The target was a DUF3764 domain-containing protein from Rhodobacterales.

Target sequence: MKTQVMTFNISNTFEEWVESFDSHRELQAAAGMMPLFRGPHEDDPQKVCVVIQVEDDAKLAAFMAENEASILESGHLLHTTESNTYL

Starting minibinder sequence: SLSLEEGARLFARARDIMKRMLAAGASAEEIAEALSEMDYFEEAYRALRGYYGFMPVYAPIFAELDREYERRRRERGLQ

Modelled complex:
Amino acid sequence: MKTQVMTFNISNTFEEWVESFDSHRELQAAAGMMPLFRGPHEDDPQKVCVVIQVEDDAKLAAFMAENEASILESGHLLHTTESNTYL
Amino acid sequence: SLSLEEGARLFARARDIMKRMLAAGASAEEIAEALSEMDYFEEAYRALRGYYGFMPVYAPIFAELDREYERRRRERGLQ
């Protein structure tokens, strides 16, 4: 069991991004993933933090690979991503 | 320094190279060599590492890229 903390910039509004993010909830659950938090930075609504509990990093990586097109469409600017893993 | 839009285009090119070569069966060394030939390699490396760096399938590629990145940093430090 691991916790992934991700921060990134978005090109859409937070409302548009979060609608897209939340629409993946059932797919995330089926892949053994549980989002614990998603929210904008208090001073920059175009900067987002996501905290996801996962069984292992391979499941998160597979989910991100399988859904990359929808992640891009949500406004997630992939090149701005920082990821850190916690136990 | 690259704009947000320029960074996105650089990332897309770097991602395409990495994914296409991996799918074609290229070795981690071959992929790292191709990426290292890009203009703005260091920026591309940082962006790829931020998104893909934790993913096991890319770990051999990042081992090679890390070595090239450190080599370039040492060269700058010798100037």
């Amino acid at each position: 069991m691991k916790t992934q903390v991700m921060t990134f910039n978005i090109s859409n509004t937070f409302e548009e991004w979060v609608e897209s993010f939340d629409s993946h909830r059932e797919l995330q659950a089926a892949a053994g993933m549980m989002p614990l938090f998603r929210g904008p930075h208090e001073d920059d609504p175009q900067k987002v933090c996501v905290v996801i509990q996962v069984e292992d990093d391979a499941k998160l990586a597979a989910f991100m690979a399988e859904n990359e097109a929808s992640i891009l469409e949500s406004g997630h600017l992939l090149h701005t991503t920082e990821s850190n893993t916690y136990l | 320094s690259l704009s947000l839009e320029e960074g996105a285009r650089l990332f897309a090119r770097a991602r395409d190279i990495m994914k296409r070569m991996l799918a074609a069966g290229a070795s981690a060394e071959e992929i790292a060599e191709a990426l290292s030939e890009m203009d703005y390699f260091e920026e591309a490396y940082r962006a790829l590492r931020g998104y893909y760096g934790f993913m096991p399938v890319y770990a051999p590629i990042f081992a090679e890229l890390d070595r090239e990145y450190e080599r370039r940093r040492r060269e700058r430090g010798l100037q």

All structures and outcomes described here were computed, and none was measured in an experiment.

The first mutant, Ala47Phe in the binder's third helix, was predicted to bind more tightly than the starting design. Alanine already lay against the target's His79, and phenylalanine kept that partner, probably covering more of the histidine ring. This became the working design.

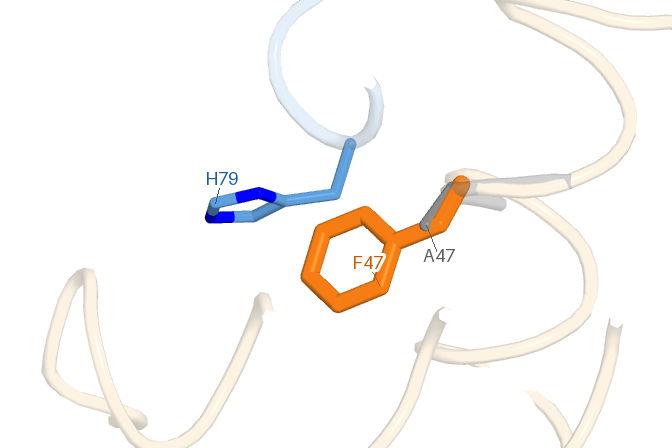
Ala47Phe beside the target's His79, with the old side chain in gray, the new one in orange and target residues in blue. Here and below, any dashes link polar atoms that lie close in one sampled model; the text follows the consensus of the predictions, so the two can differ.

Gly50His and Tyr51His, together in the third helix, greatly decreased predicted affinity. Gly50 had skimmed the target's Thr81, Glu82 and Ser83, while Tyr51 had rested on its Met64, Leu78 and Thr81. The mutant could not be placed reliably, though a smaller, more polar ring might suit that largely hydrophobic patch poorly. Both changes were dropped.

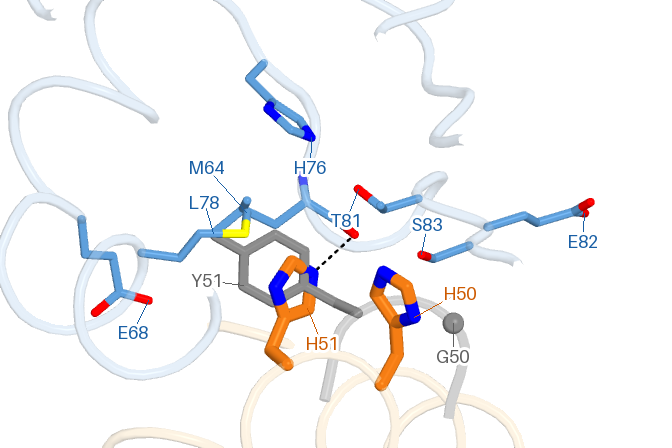
Gly50His and Tyr51His near target residues including Met64, Leu78 and Thr81.

Gly50Asn alone ranked lower and was set aside. Where glycine had made only light contact, asparagine hydrogen-bonded to the backbone of the target's Thr81. The bond may not have repaid the cost of fitting and desolvating a polar side chain there.

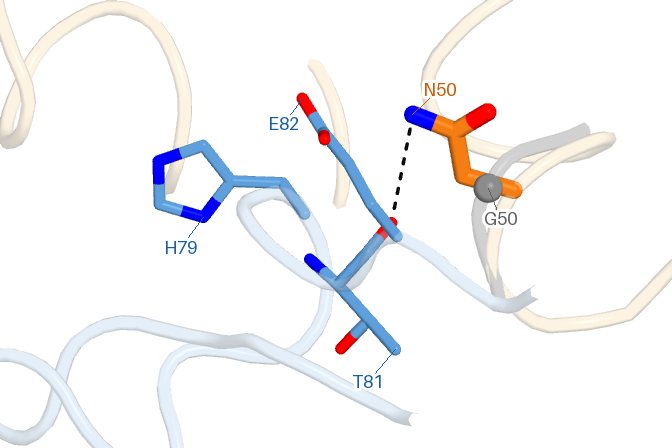
Gly50Asn with the target's His79, Thr81 and Glu82.

Combining Leu4Pro in the first helix with Tyr52Trp in the third was predicted to be strongly deleterious, and neither was kept. Leu4's backbone had hydrogen-bonded to the target's His79, and Tyr52 to its Glu68. Proline lacks an amide hydrogen and tryptophan lacks the hydroxyl, so either bond could have suffered, but no trustworthy complex emerged to show this.

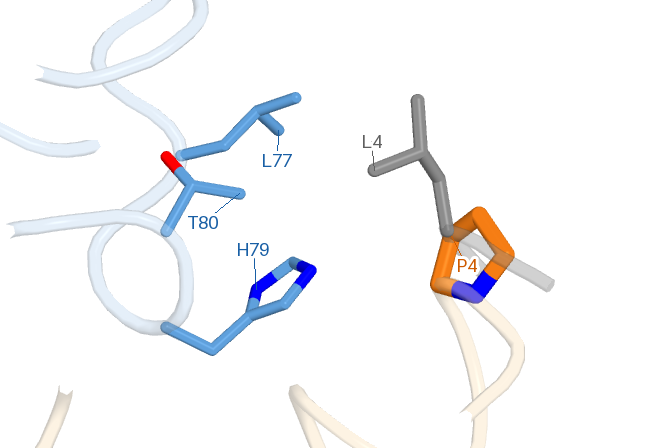
Leu4Pro near the target's Leu77, His79 and Thr80.

Phe54Arg and Met55Phe, in the loop after the third helix, were expected to enhance affinity. Position 54 exchanged packing on the target's Leu60, Ala61 and Met64 for a hydrogen bond to Thr85. Phe55 retained methionine's partners, Ala61 and Met64, and reached Ala65, plausibly because a flat ring lies well over small alanines. The binder's Ala8 also gained a backbone hydrogen bond to the target's His79, and Tyr52 settled against the target's Glu68. The pair entered the working design, their separate contributions unknown.

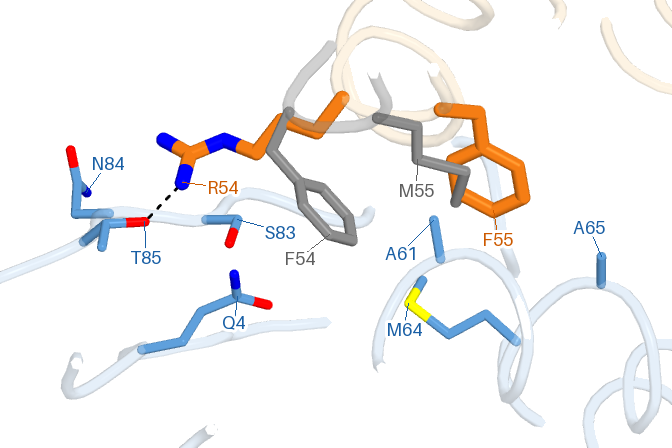
Phe54Arg and Met55Phe with target residues including Ala61, Met64, Ala65 and Thr85.

A mutant carrying Phe11Thr and Lys19Met in the first helix, plus Gly50Ser, ranked far lower and was discarded. It had no dependable binding arrangement. Phe11 had covered the target's Leu78 and His79, Lys19 had formed a salt bridge with its Glu68, and Gly50 had grazed its Thr81. Losing an aromatic ring and a complementary charge together may have been too costly.

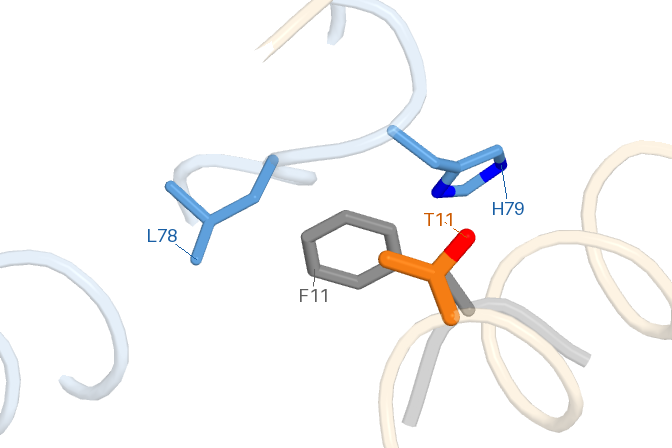
Phe11Thr beside the target's Leu78 and His79.

With Tyr40Leu and Tyr51Trp, predicted affinity increased, and both joined the working design. Loop position 40 had no lasting target contact with either side chain. Trp51 kept tyrosine's contacts with the target's Met64, Leu78 and Thr81 and extended to Ile71 and His76, while the binder's Arg54 came to rest on Met64. The larger ring offered a plausible explanation, although it was not tested alone.

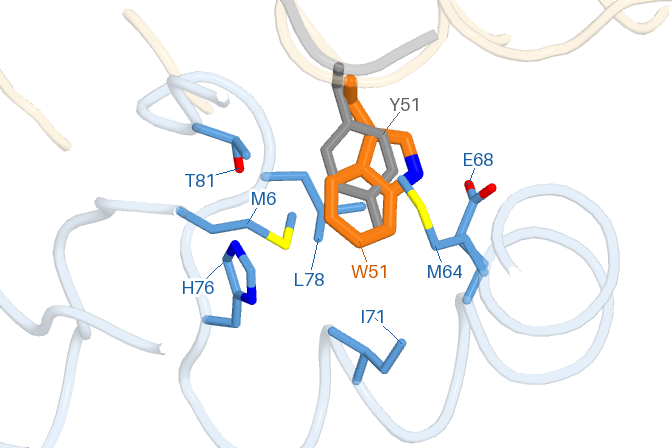
Tyr51Trp among target residues including Met64, Ile71, His76, Leu78 and Thr81.

Gly50Ala with Phe55Arg was predicted to bind more weakly. Ala50 brushed the target's His79 as well as Thr81. Of phenylalanine's partners, Arg55 retained Ala65 but lost Ala61 and Met64, suggesting that a charged side chain suited this nonpolar surface poorly. The binder's Arg54 also left Met64, and although Trp51 gained a hydrogen bond to the target's Glu68, the mutant was not adopted.

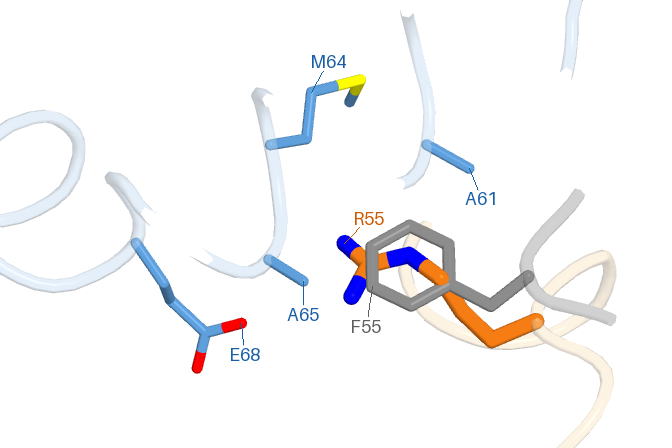
Phe55Arg with the target's Ala61, Met64, Ala65 and Glu68.

Leu4Gln and Arg54Leu together were expected to reduce affinity and were left behind. Leu4 had leaned on the target's Leu77 and bonded through its backbone to His79, whereas glutamine only grazed them. In the working design, Arg54 hydrogen-bonded to the target's Gln4 and Ser83 and lay along Leu60 and Met64. Leucine touched Met64 and Ser83 but could not supply those bonds. Ala8's backbone bond to the target disappeared too.

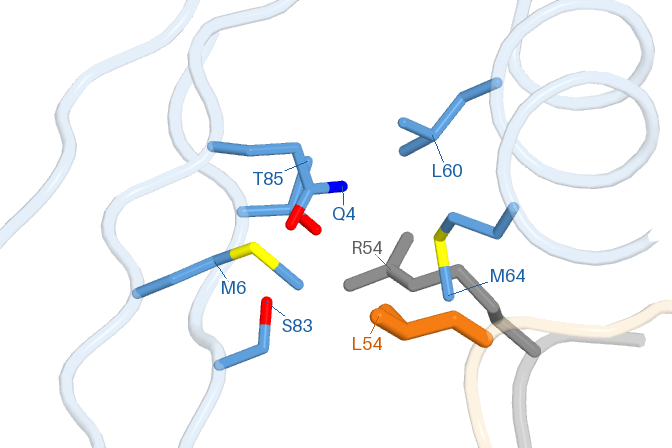
Arg54Leu near target residues including Gln4, Leu60, Met64 and Ser83.

Predicted affinity decreased when Ala8Glu and Arg9Glu in the first helix accompanied Trp51Tyr, so the working design stood. Glu8 lost alanine's backbone bond to the target's His79 and only skimmed Leu72 and Leu77 through His79. Position 9 made no persistent contact before or after. Tyr51 gave up the target's Ile71 and His76, and Arg54 left the target's Met64 while bonding to Thr85.

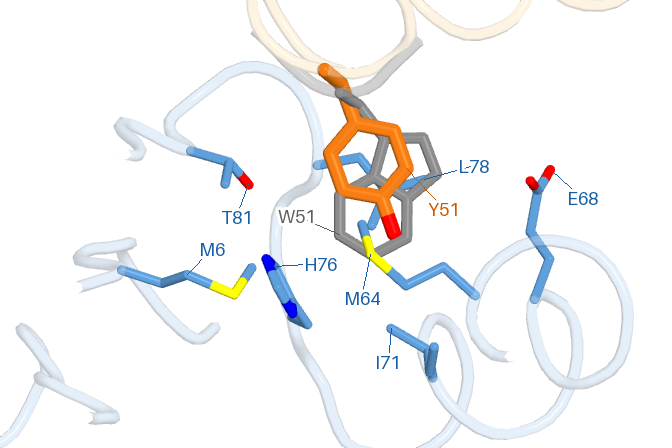
Trp51Tyr with target residues including Met64, Ile71, His76 and Leu78.

The combination of Arg20Asp, Phe47Ala and Arg54Met was predicted to be deleterious and was not retained. Position 20, in the first helix, stayed clear of the target. Ala47 still met the target's His79, but this reversed a change that had been favorable alone. Met54 rested on the target's Met6 and Ser83 without arginine's hydrogen bonds. Either loss could have outweighed a new bond from Trp51 to the target's Glu68.

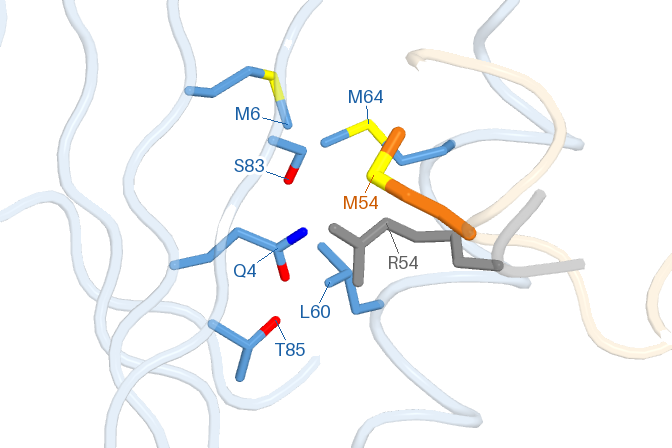
Arg54Met near target residues including Gln4, Met6 and Ser83.

Trp51Tyr, Tyr52Phe and Phe55Arg gave a mutant predicted to bind much more weakly, and it was rejected. The binder shifted on the target, with Gly50 and Tyr51 forming backbone bonds to the target's strand region around Thr81 and Ser83. Tyr51 no longer reached the target's Ile71 or His76, Phe52 lacked the hydroxyl and left Glu68, and Arg55 lost phenylalanine's close fit on Ala61, Met64 and Ala65. The new bonds apparently could not replace the side-chain contacts.

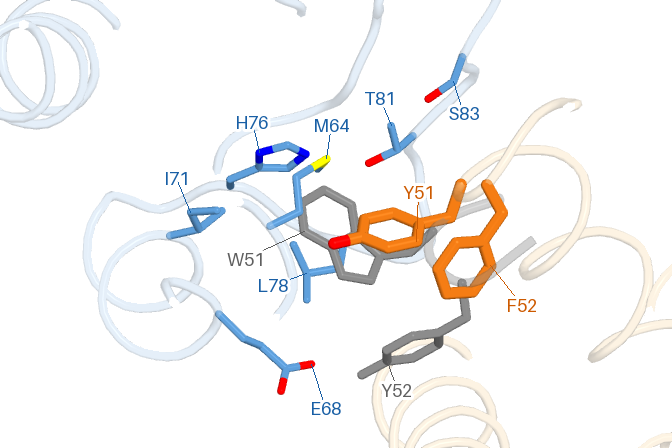
Trp51Tyr and Tyr52Phe with target residues including Met64, Glu68, Thr81 and Ser83.

Ala8Gln, Phe47Tyr and Arg54Gln together ranked much lower and went no further. Gln8 touched the target's His79 without alanine's backbone bond, and Tyr47 remained against the same histidine. Gln54 lost arginine's hydrogen bonds and packing, perhaps because it was shorter, and Phe55 slipped off the target's Ala65. No single change could be blamed.

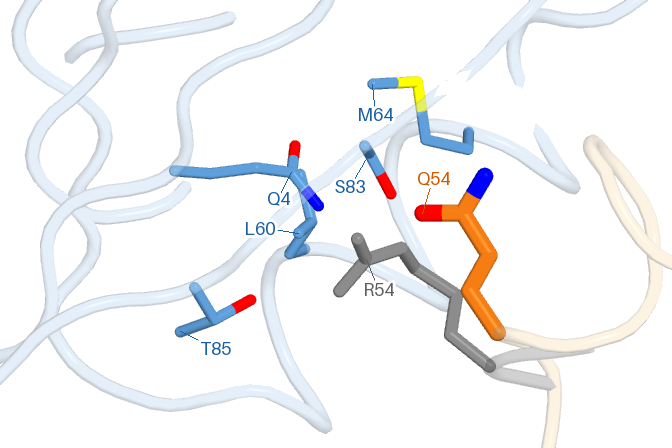
Arg54Gln near target residues including Gln4, Leu60, Met64 and Ser83.

Ala8Glu, Ala12Leu and Trp51Tyr were predicted to be beneficial as a set, and became part of the working design. Glu8 kept the backbone bond to the target's His79, lay against Leu77, and added hydrogen bonds to the His79 side chain and the backbone of Leu78 and His79. In the first helix, Leu12 reached the target's Leu72, where alanine had made no stable contact. Tyr51 again gave up the target's Ile71 and His76, and Leu4 lost its backbone bond. The earlier mutant with Glu8 and Tyr51 had differed only in carrying Glu9 and Ala12. Leu12 may therefore have helped seat Glu8, Glu9 may have hindered it, or both.

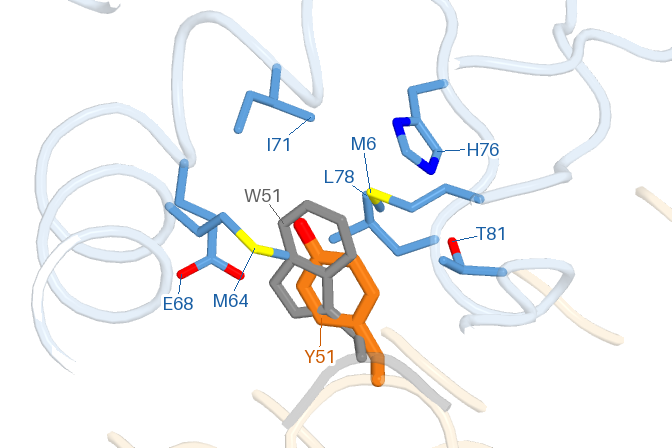
Trp51Tyr among target residues including Met64, Leu78 and Thr81.

Glu8Asp with Phe11Tyr sharply decreased predicted affinity and was not carried forward. No reliable complex was obtained. Aspartate may have been too short for glutamate's bonds to the target's Leu78 and His79, and tyrosine may have buried a hydroxyl where phenylalanine had covered those same residues.

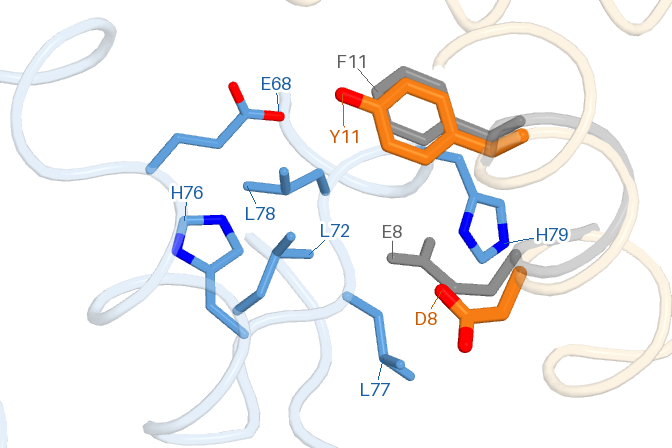
Glu8Asp and Phe11Tyr near target residues including Leu77, Leu78 and His79.

Gly7His in the first helix, paired with Tyr52His, ranked lower, leaving the working design unchanged. His7 pressed against the target's His79, which glycine had only grazed, and His52 preserved tyrosine's hydrogen bond and packing with Glu68. However, Glu8 lost its own backbone's bond to the target's His79, possibly through crowding by His7.

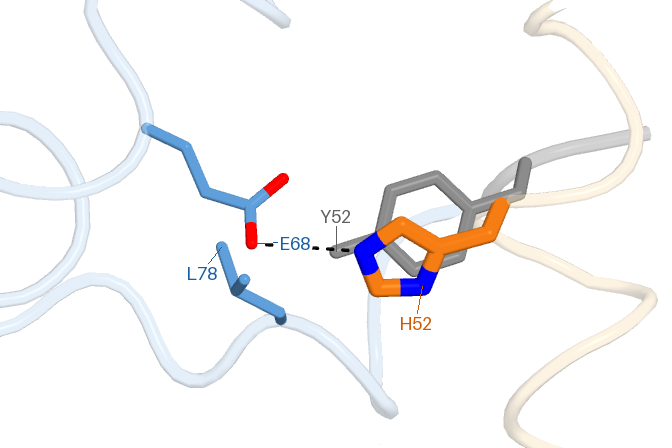
Tyr52His with the target's Glu68 and Leu78.

Arg15Asn in the first helix, together with Phe47Leu, was expected to reduce affinity greatly, and both were dropped. Asparagine replaced the salt bridge to the target's Glu68 with a hydrogen bond, while Leu47 still touched His79. Glu8 lost its bonds to the target's backbone and Phe55 lost the target's Ala65, suggesting a loosening that spread beyond the changed positions.

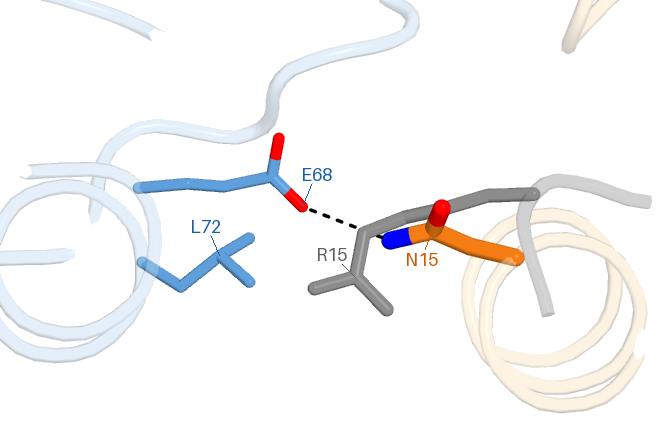
Arg15Asn with the target's Glu68 and Leu72.

The best design overall carried Ala8Glu, Ala12Leu, Tyr40Leu, Ala47Phe, Phe54Arg and Met55Phe, with position 51 back at tyrosine. It ranked far higher than the starting design, and its interface was predicted with confidence.

Final sequence: SLSLEEGERLFLRARDIMKRMLAAGASAEEIAEALSEMDLFEEAYRFLRGYYGRFPVYAPIFAELDREYERRRRERGLQ

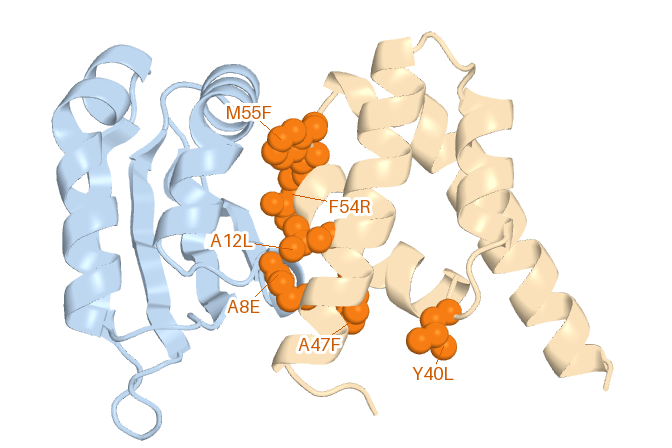
The final complex, with the target in pale blue, the binder in pale orange and side chains that differ from the start as orange spheres.

Against this target, the predictions favored surrounding its Leu77, Leu78 and His79 with leucine at binder position 4, phenylalanines at 11 and 47, and glutamate at 8, the last in the company of Arg9 and of Leu12 on the target's Leu72. They favored Arg15, Lys19 and Tyr52 as charged and hydrogen-bonding partners for the target's Glu68. The hydrophobic surface around the target's Met64 suited tyrosine or tryptophan at 51 and phenylalanine at 55. Arginine at 54 also featured in the higher-ranking mutants, although its partners varied and it was not among the final design's main contacts.

The predictions argued against replacing Gly50, putting arginine at 55, shortening Glu8 or removing the positive charges facing the target's Glu68. Most of these lessons came from combined changes and so remained tentative, with only Phe47 and the preference for glycine over asparagine at 50 established in isolation.